The target is a PqqD family protein from Clostridium perfringens.

Target sequence: MVVSKNIYYRFESEINNGTLYIFDIIKQKIIKSNYFSYLIISNIDKNKSYSEIIAIISEVFKDYSKNEIEGLLNQGIEYLKKYEVLE

Starting nanobody, numbered sequentially along the chain: QLQLQESGPGLVKPSETLSLTCTVSGGFIFSADYGWGWIRQPPGKGLEWIGDIFVTGFADYNPSLENRVTISVDTSKNQFSLKLSSVTAADTAVYYCARFLRKNHRLVRLSVRGQGTLVTVSS

Predicted structure:
């Protein structure tokens, strides 16, 4: 699972308490998201494993169980695949 | 018991942005099973779904409104919000925040609804 070569993304920490911008150069489409999804896409791009990504997100969102974070990670991956951000 | 409470101005001038916040109590907004969003009921009309968002930041919007609507989530405050830009009198309605049960990205049902807040768009 890798970030598509057609995708550019940028995280802007100063906009709306953190905004992820995802740009698809082929579709000419911009998708906005947040810090949680930035942690997903950026760590996939760094070749982190699923378990490593869970651990990273868990350190940021400490008040939530591993099962809750895993559920949201799976949902985020499904959305990113739907939008062809991930291959 | 999870409760939802709307807050924000009840009067908005035409062409300005309507802004509402929903505070979640008795439960956590951080959930994979639920979308958090808004519905509205204009005077004398039925309920209209505006949209909802997951805590991952991905949202689904009513196509008739999608160019003017933004829904955001703030997990640290256990809150989510609505911004509707360029309002007209047609946007006068009772606005409800809501939790939607979604499975496989499909809306299954409205799970919890706030009590509603009237927003009037008027000069």
């Amino acid at each position: 699972m890798v970030v598509s070569k057609n995708i550019y993304y940028r995280f802007e920490s100063e906009i709306n308490n953190g905004t992820l911008y995802i740009f698809d150069i082929i579709k000419q489409k911009i998708i906005k998201s947040n810090y949680f999804s930035y942690l997903i896409i950026s760590n996939i791009d760094k070749n982190k494993s699923y378990s490593e990504i869970i651990a990273i997100i868990s350190e940021v969102f400490k008040d939530y169980s591993k099962n809750e974070i895993e559920g949201l990670l799976n949902q985020g991956i499904e959305y990113l695949k739907k939008y062809e951000v991930l291959e | 018991q999870l409760q939802l409470q709307e807050s924000g101005p009840g009067l908005v001038k035409p062409s300005e942005t309507l802004s509402l916040t929903c505070t979640v109590s008795g439960g956590f907004i951080f959930s994979a099973d639920y979308g958090w969003g808004w519905i509205r009921q204009p005077p004398g009309k039925g309920l209209e779904w505006i949209g909802d968002i997951f805590v991952t930041g991905f949202a689904d919007y009513n196509p008739s409104l999608e160019n003017r609507v933004t829904i955001s989530v703030d997990t640290s405050k256990n809150q989510f919000s609505l911004k509707l830009s360029s309002v007209t009198a047609a946007d006068t309605a009772v606005y409800y925040c809501a939790r939607f049960l979604r499975k496989n990205h499909r809306l299954v049902r409205l799970s919890v609804r706030g009590q509603g807040t009237l927003v009037t768009v008027s000069s």

All structures and binding outcomes here were computed rather than measured.

## Trial 1: position 58

The variant with leucine in place of Phe58 was predicted to bind worse than the starting design. This CDR2 ring had rested against target Ser33, Ser37, Tyr79, Leu80 and Tyr83. Leucine probably could not fill so broad a patch, although the variant gave no reliable pose to inspect.

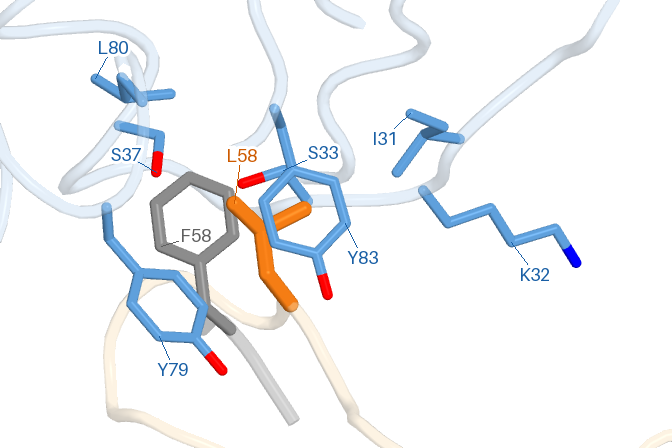
Leucine (orange) in place of Phe58 (gray), with target residues including Tyr79, Leu80 and Tyr83 in blue. These views use one predicted model apiece and draw its polar contacts as dashes; the text counts only contacts that most of the models share.

## Trial 2: position 30

With serine in place of Phe30, the binder was a much weaker predicted hit than the incumbent. The CDR1 phenylalanine had sat among target Phe36, Phe61, Tyr64, Glu68, Ile69 and Leu72. No dependable pose emerged, but a small polar residue would presumably leave that largely hydrophobic pocket empty.

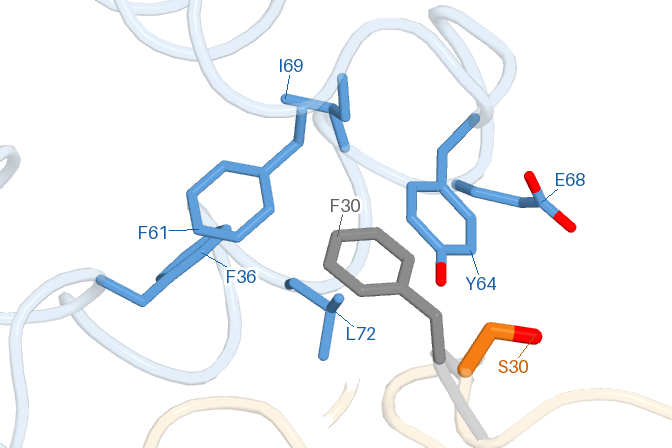
Serine in place of Phe30, overlaid on the earlier pose near target Phe36, Phe61 and Tyr64.

## Trial 3: positions 58 and 105

Carrying valine in place of Phe58 and asparagine in place of His105, the binder was expected to attach far less firmly. Besides the ring at 58, it gave up a CDR3 histidine that had hydrogen-bonded to target Glu78 and lain against Tyr79. The variant could not be placed confidently, and the mutations' effects could not be separated.

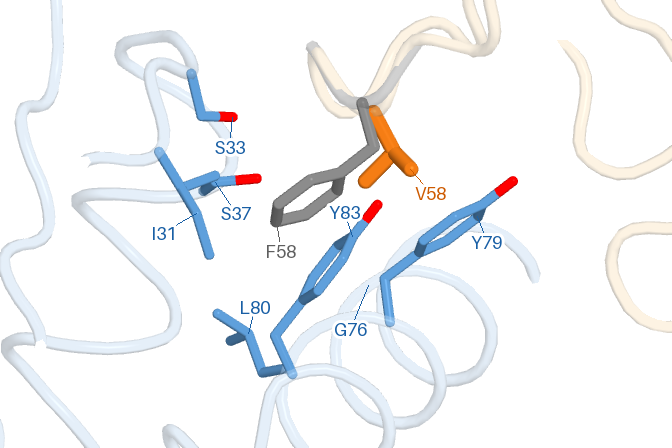
Valine in place of Phe58, overlaid on the earlier pose near target Tyr79, Leu80 and Tyr83.

## Trial 4: position 54

Leucine in place of Phe54 gave a large predicted affinity gain, and this variant became the incumbent. Both side chains, in CDR2, contacted target Gln75 and Tyr79, while binder Asp60 lost its hydrogen bond to that tyrosine. Those contacts did not explain the gain; leucine may simply have fitted the helix surface better than a bulky, rigid ring.

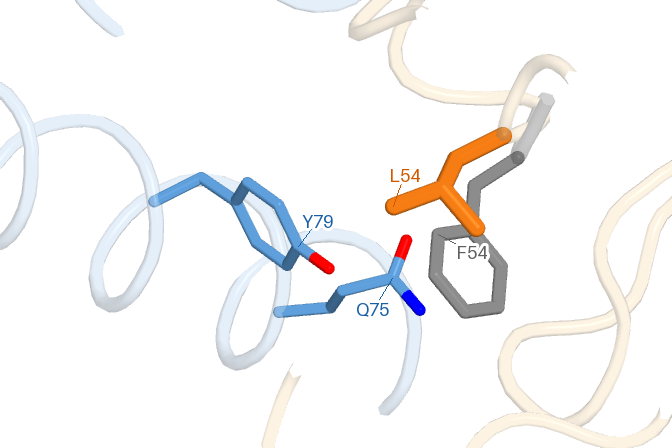
Leucine in place of Phe54, beside target Gln75 and Tyr79.

## Trial 5: positions 28 and 102

With serine in place of Phe28 and alanine in place of Arg102, predicted affinity rose above the incumbent's, and both mutations were carried forward. In CDR1, Ser28 grazed target Tyr64, where phenylalanine had made no consistent contact. In CDR3, alanine gave up arginine's faint contact with target Tyr79.

Elsewhere, binder Ala32 settled against target Gln75, binder Thr75 gained a backbone hydrogen bond to target Tyr64, and binder Thr56 lost its hydrogen bond to target Gln75. The benefit may have been indirect, and neither mutation could be credited alone.

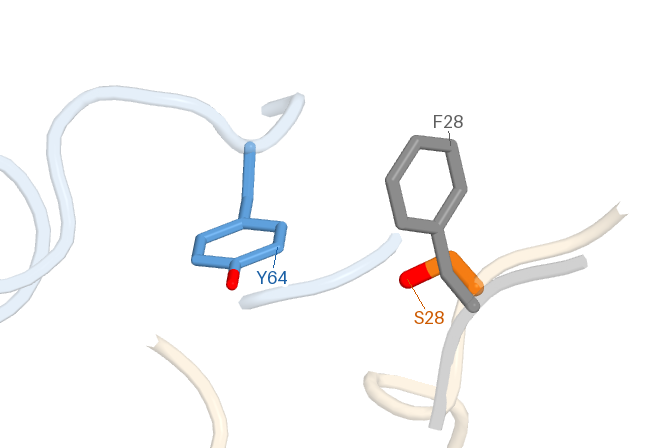
Serine in place of Phe28, beside target Tyr64.

## Trial 6: position 32

The variant with glycine in place of Ala32 was dropped, with much worse predicted binding. This CDR1 alanine had nestled against target Gly71, Leu72 and Gln75. Glycine kept only the backbone hydrogen bond to Gln75, so the missing methyl, and perhaps a looser loop, likely mattered. Binder His105 also lost its packing against target Tyr79, and binder Arg106 approached the similarly charged target Lys82.

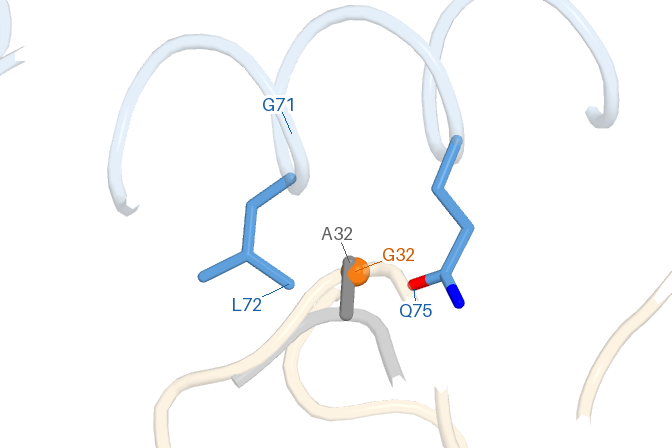
Glycine in place of Ala32, near target Gly71, Leu72 and Gln75.

## Trial 7: position 56

The variant with valine in place of Thr56 was predicted to bind better and became the incumbent. Valine preserved this CDR2 position's backbone hydrogen bonds to target Ser33 and Ser37 and its packing against Phe36 and Leu72, while adding Gly76. Threonine had already lost its bond to target Gln75, so exchanging its hydroxyl for a methyl plausibly suited the nonpolar surroundings. Binder His105 and Arg106 also gained backbone hydrogen bonds to target Lys82 and Tyr79, respectively.

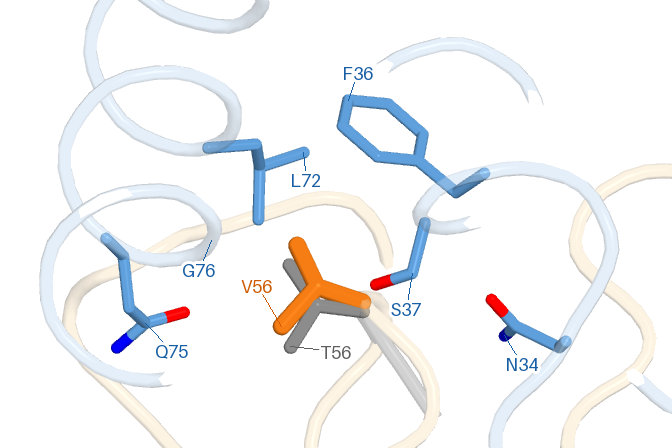
Valine in place of Thr56, near target Phe36, Leu72 and Gly76.

## Trial 8: position 30

With serine in place of Phe30, now on the updated incumbent, the binder was again a much weaker predicted hit. Serine touched target Tyr64 and hydrogen-bonded to Glu68, but no longer reached Phe36, Phe61, Ile69 or Leu72. Neither that bond nor new contacts between binder Thr75 and target Tyr64 appeared to replace the buried ring.

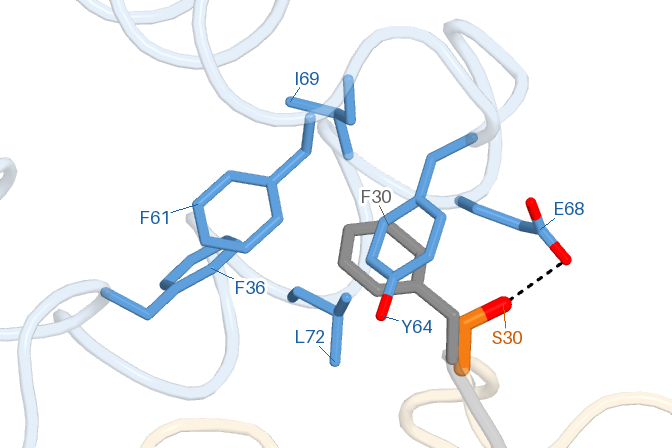
Serine in place of Phe30, with target Phe36, Tyr64 and Glu68.

## Trial 9: positions 30 and 31

Carrying isoleucine in place of Phe30 and aspartate in place of Ser31, the binder was expected to attach less firmly. Isoleucine reached only target Tyr64 and Glu68, and aspartate lost serine's light contact with target Leu72. Hydrophobicity without the ring's reach seemed insufficient, though aspartate may have shared the blame.

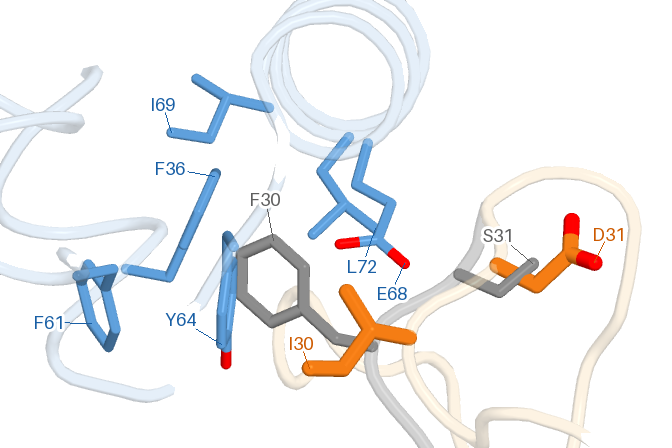
Isoleucine in place of Phe30 and aspartate in place of Ser31, with target Tyr64, Glu68 and Leu72.

## Trial 10: positions 55 and 58

Glycine in place of Val55 with alanine in place of Phe58 gave a large predicted affinity loss. Val55 had leaned on target Leu72 and made a backbone hydrogen bond to Asn34. Trimming both side chains probably removed much of CDR2's nonpolar contact, but there was no trustworthy pose to confirm it.

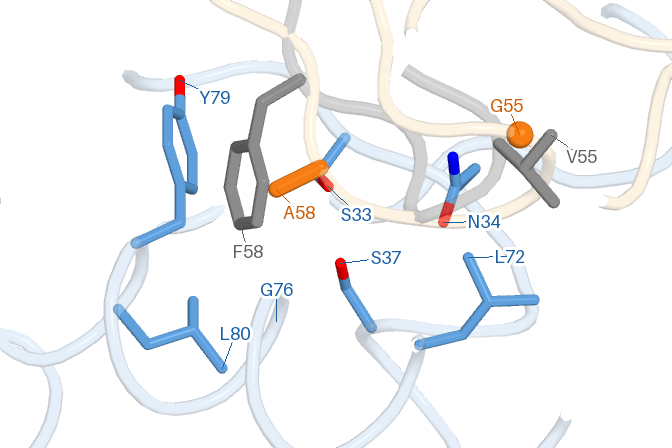
Glycine in place of Val55 and alanine in place of Phe58, with target Asn34, Leu72 and Tyr79.

## Trial 11: positions 54 and 57

With phenylalanine in place of Leu54 and arginine in place of Gly57, predicted affinity sank far below the incumbent's. The first mutation reversed the favorable change of trial 4. Gly57 had skimmed target Lys32, Ser33 and Asn34, where a long, positive arginine might meet crowding or repulsion. The pose was too uncertain to check this.

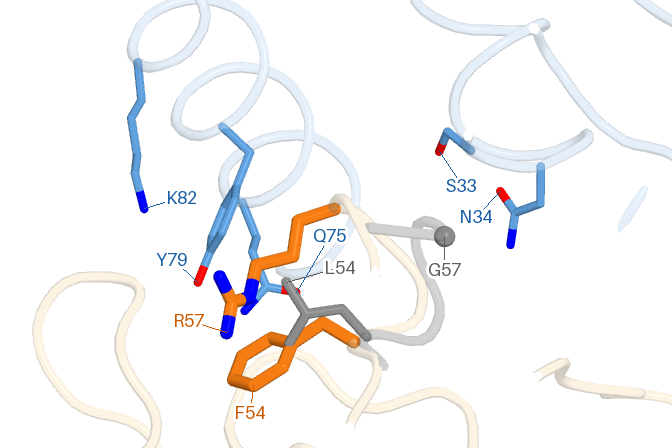
Phenylalanine in place of Leu54 and arginine in place of Gly57, overlaid on the earlier pose near target Ser33, Asn34, Gln75 and Tyr79.

## Trial 12: position 102

Asparagine in place of Ala102 brought no clear predicted gain or loss, so the incumbent stayed. Either residue only brushed target Gln75, consistent with a peripheral position. The backbone hydrogen bonds from binder His105 to target Lys82 and binder Arg106 to target Tyr79 disappeared at little apparent cost.

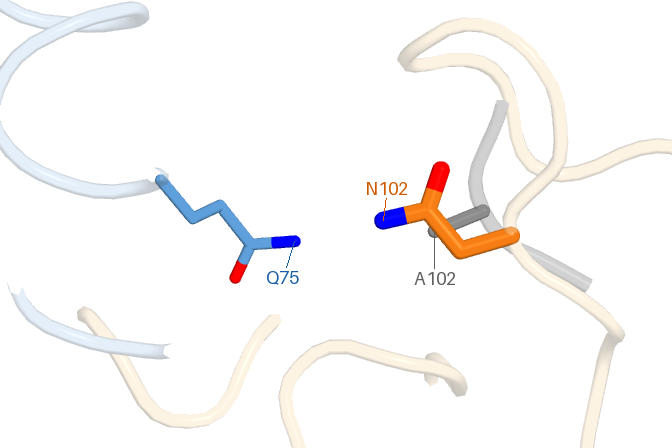
Asparagine in place of Ala102, beside target Gln75.

## Trial 13: position 30

The variant with arginine in place of Phe30 was predicted to bind far worse. Arginine formed salt bridges with target Asp63 and Glu68, hydrogen-bonded to the Asp63 backbone and lay against Tyr64. However, it abandoned target Phe36, Phe61, Ile69 and Leu72. Charge pairing apparently could not repay the lost hydrophobic burial.

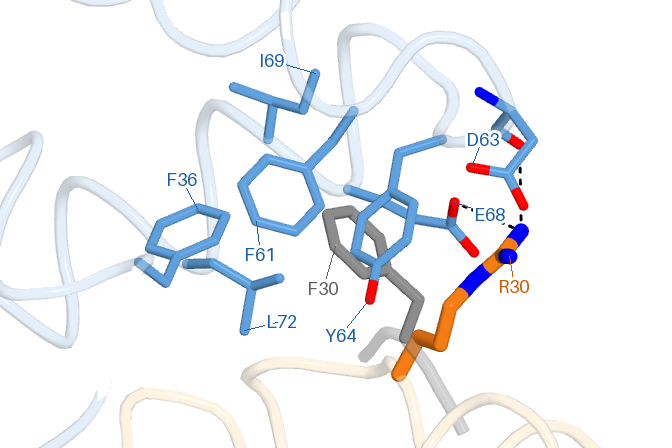
Arginine in place of Phe30, with target Phe36, Asp63 and Glu68.

## Trial 14: positions 28 and 30

With threonine in place of Ser28 and arginine in place of Phe30, the binder was a weaker predicted hit than the incumbent. Arginine again paired with target Asp63 and Glu68, while position 28 shifted its glancing contact from target Tyr64 to Glu68. The loss was milder than with arginine alone, for reasons the contacts did not reveal.

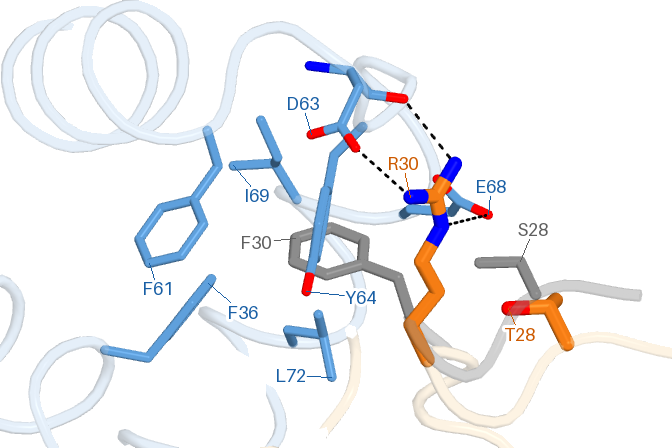
Threonine in place of Ser28 and arginine in place of Phe30, near target Asp63, Tyr64 and Glu68.

## Trial 15: positions 31 and 55

Carrying phenylalanine in place of both Ser31 and Val55, the binder was expected to attach far less firmly. Binder Phe31 found no stable partner, whereas Phe55 retained valine's contacts and added target Phe36. The CDR3 backbone bonds lost in trial 12 vanished again, but that had been tolerated. The contacts offered no clear explanation; the extra bulk may have strained the loops.

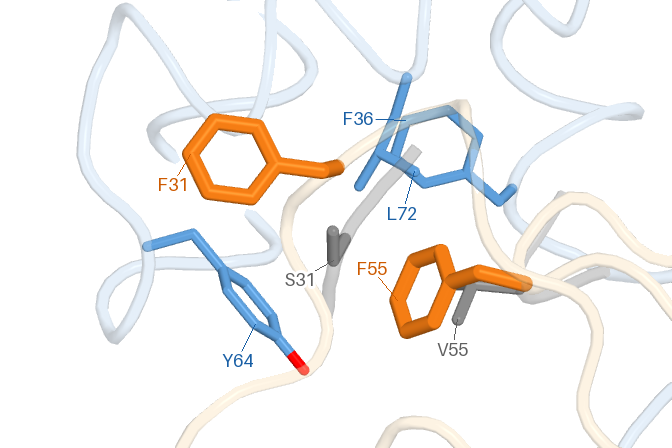
Phenylalanine in place of Ser31 and Val55, with target Phe36, Tyr64 and Leu72.

## Trial 16: position 54

The variant with asparagine in place of Leu54 was dropped, as its modelled binding was far worse. Asparagine scarcely reached target Gln75 and Tyr79, and the same CDR3 backbone bonds were lost. Taken with trial 4, this suggested that the site preferred a medium-sized aliphatic group to either an amide or a ring.

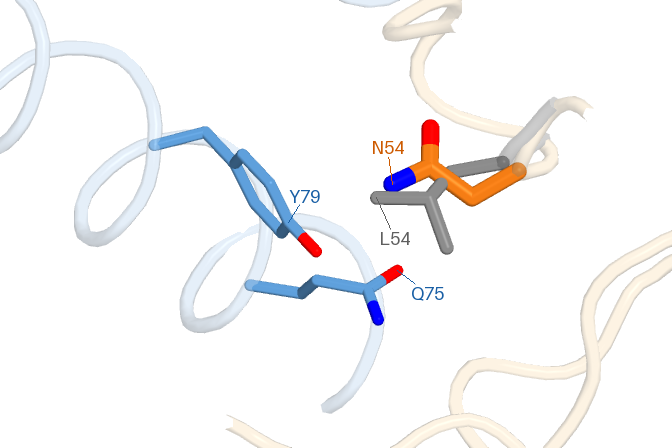
Asparagine in place of Leu54, beside target Gln75 and Tyr79.

## Trial 17: position 105

With glycine in place of His105, predicted affinity stayed about level, and the incumbent was retained. The hydrogen bond to target Glu78 and packing against Glu78 and Tyr79 went, while backbone bonds to Tyr79 and Lys82 remained. The histidine side chain seemed to contribute little despite its contacts.

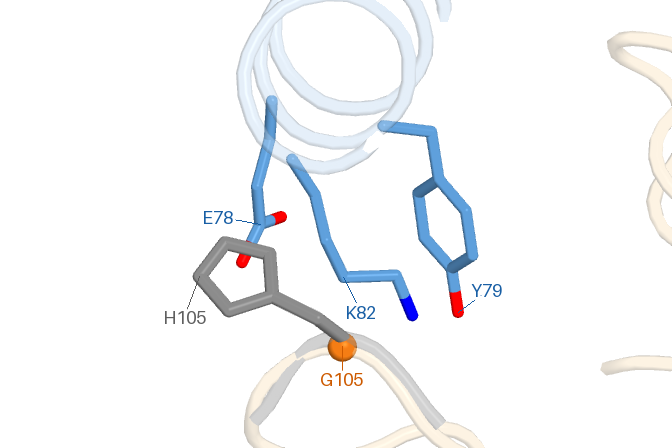
Glycine in place of His105, near target Glu78, Tyr79 and Lys82.

## What the predictions favored

The best design came from trial 7 and was predicted to bind far better than the start. It carried serine in place of Phe28, leucine in place of Phe54, valine in place of Thr56 and alanine in place of Arg102.

Final sequence: QLQLQESGPGLVKPSETLSLTCTVSGGSIFSADYGWGWIRQPPGKGLEWIGDILVVGFADYNPSLENRVTISVDTSKNQFSLKLSSVTAADTAVYYCARFLAKNHRLVRLSVRGQGTLVTVSS

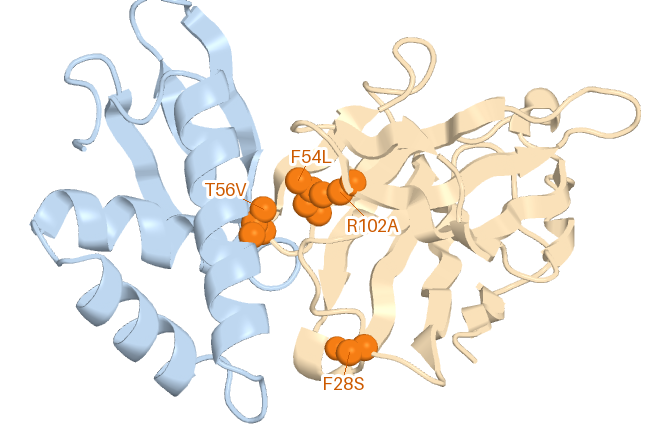
The final complex, with the target pale blue, the binder pale orange and side chains differing from the start as orange spheres.

The predictions favored closely fitted nonpolar side chains in CDR1 and CDR2. That meant phenylalanine at binder position 30, reaching target Phe36, Phe61 and Leu72, and another at 58, against target Tyr79, Leu80 and Tyr83. Around these they preferred alanine at 32, leucine at 54 and valine at 56, with the backbone at 55 and 56 bonding to target Ser33, Asn34 and Ser37. Binder Val55 and Gly57 looked worth keeping, though each was changed only alongside another residue. CDR3 positions 102 and 105 appeared more tolerant.

The changes to avoid, by these predictions, were replacing either ring with a smaller residue, trading burial at 30 for salt bridges, removing the methyl at 32, and putting an aromatic or polar side chain at 54.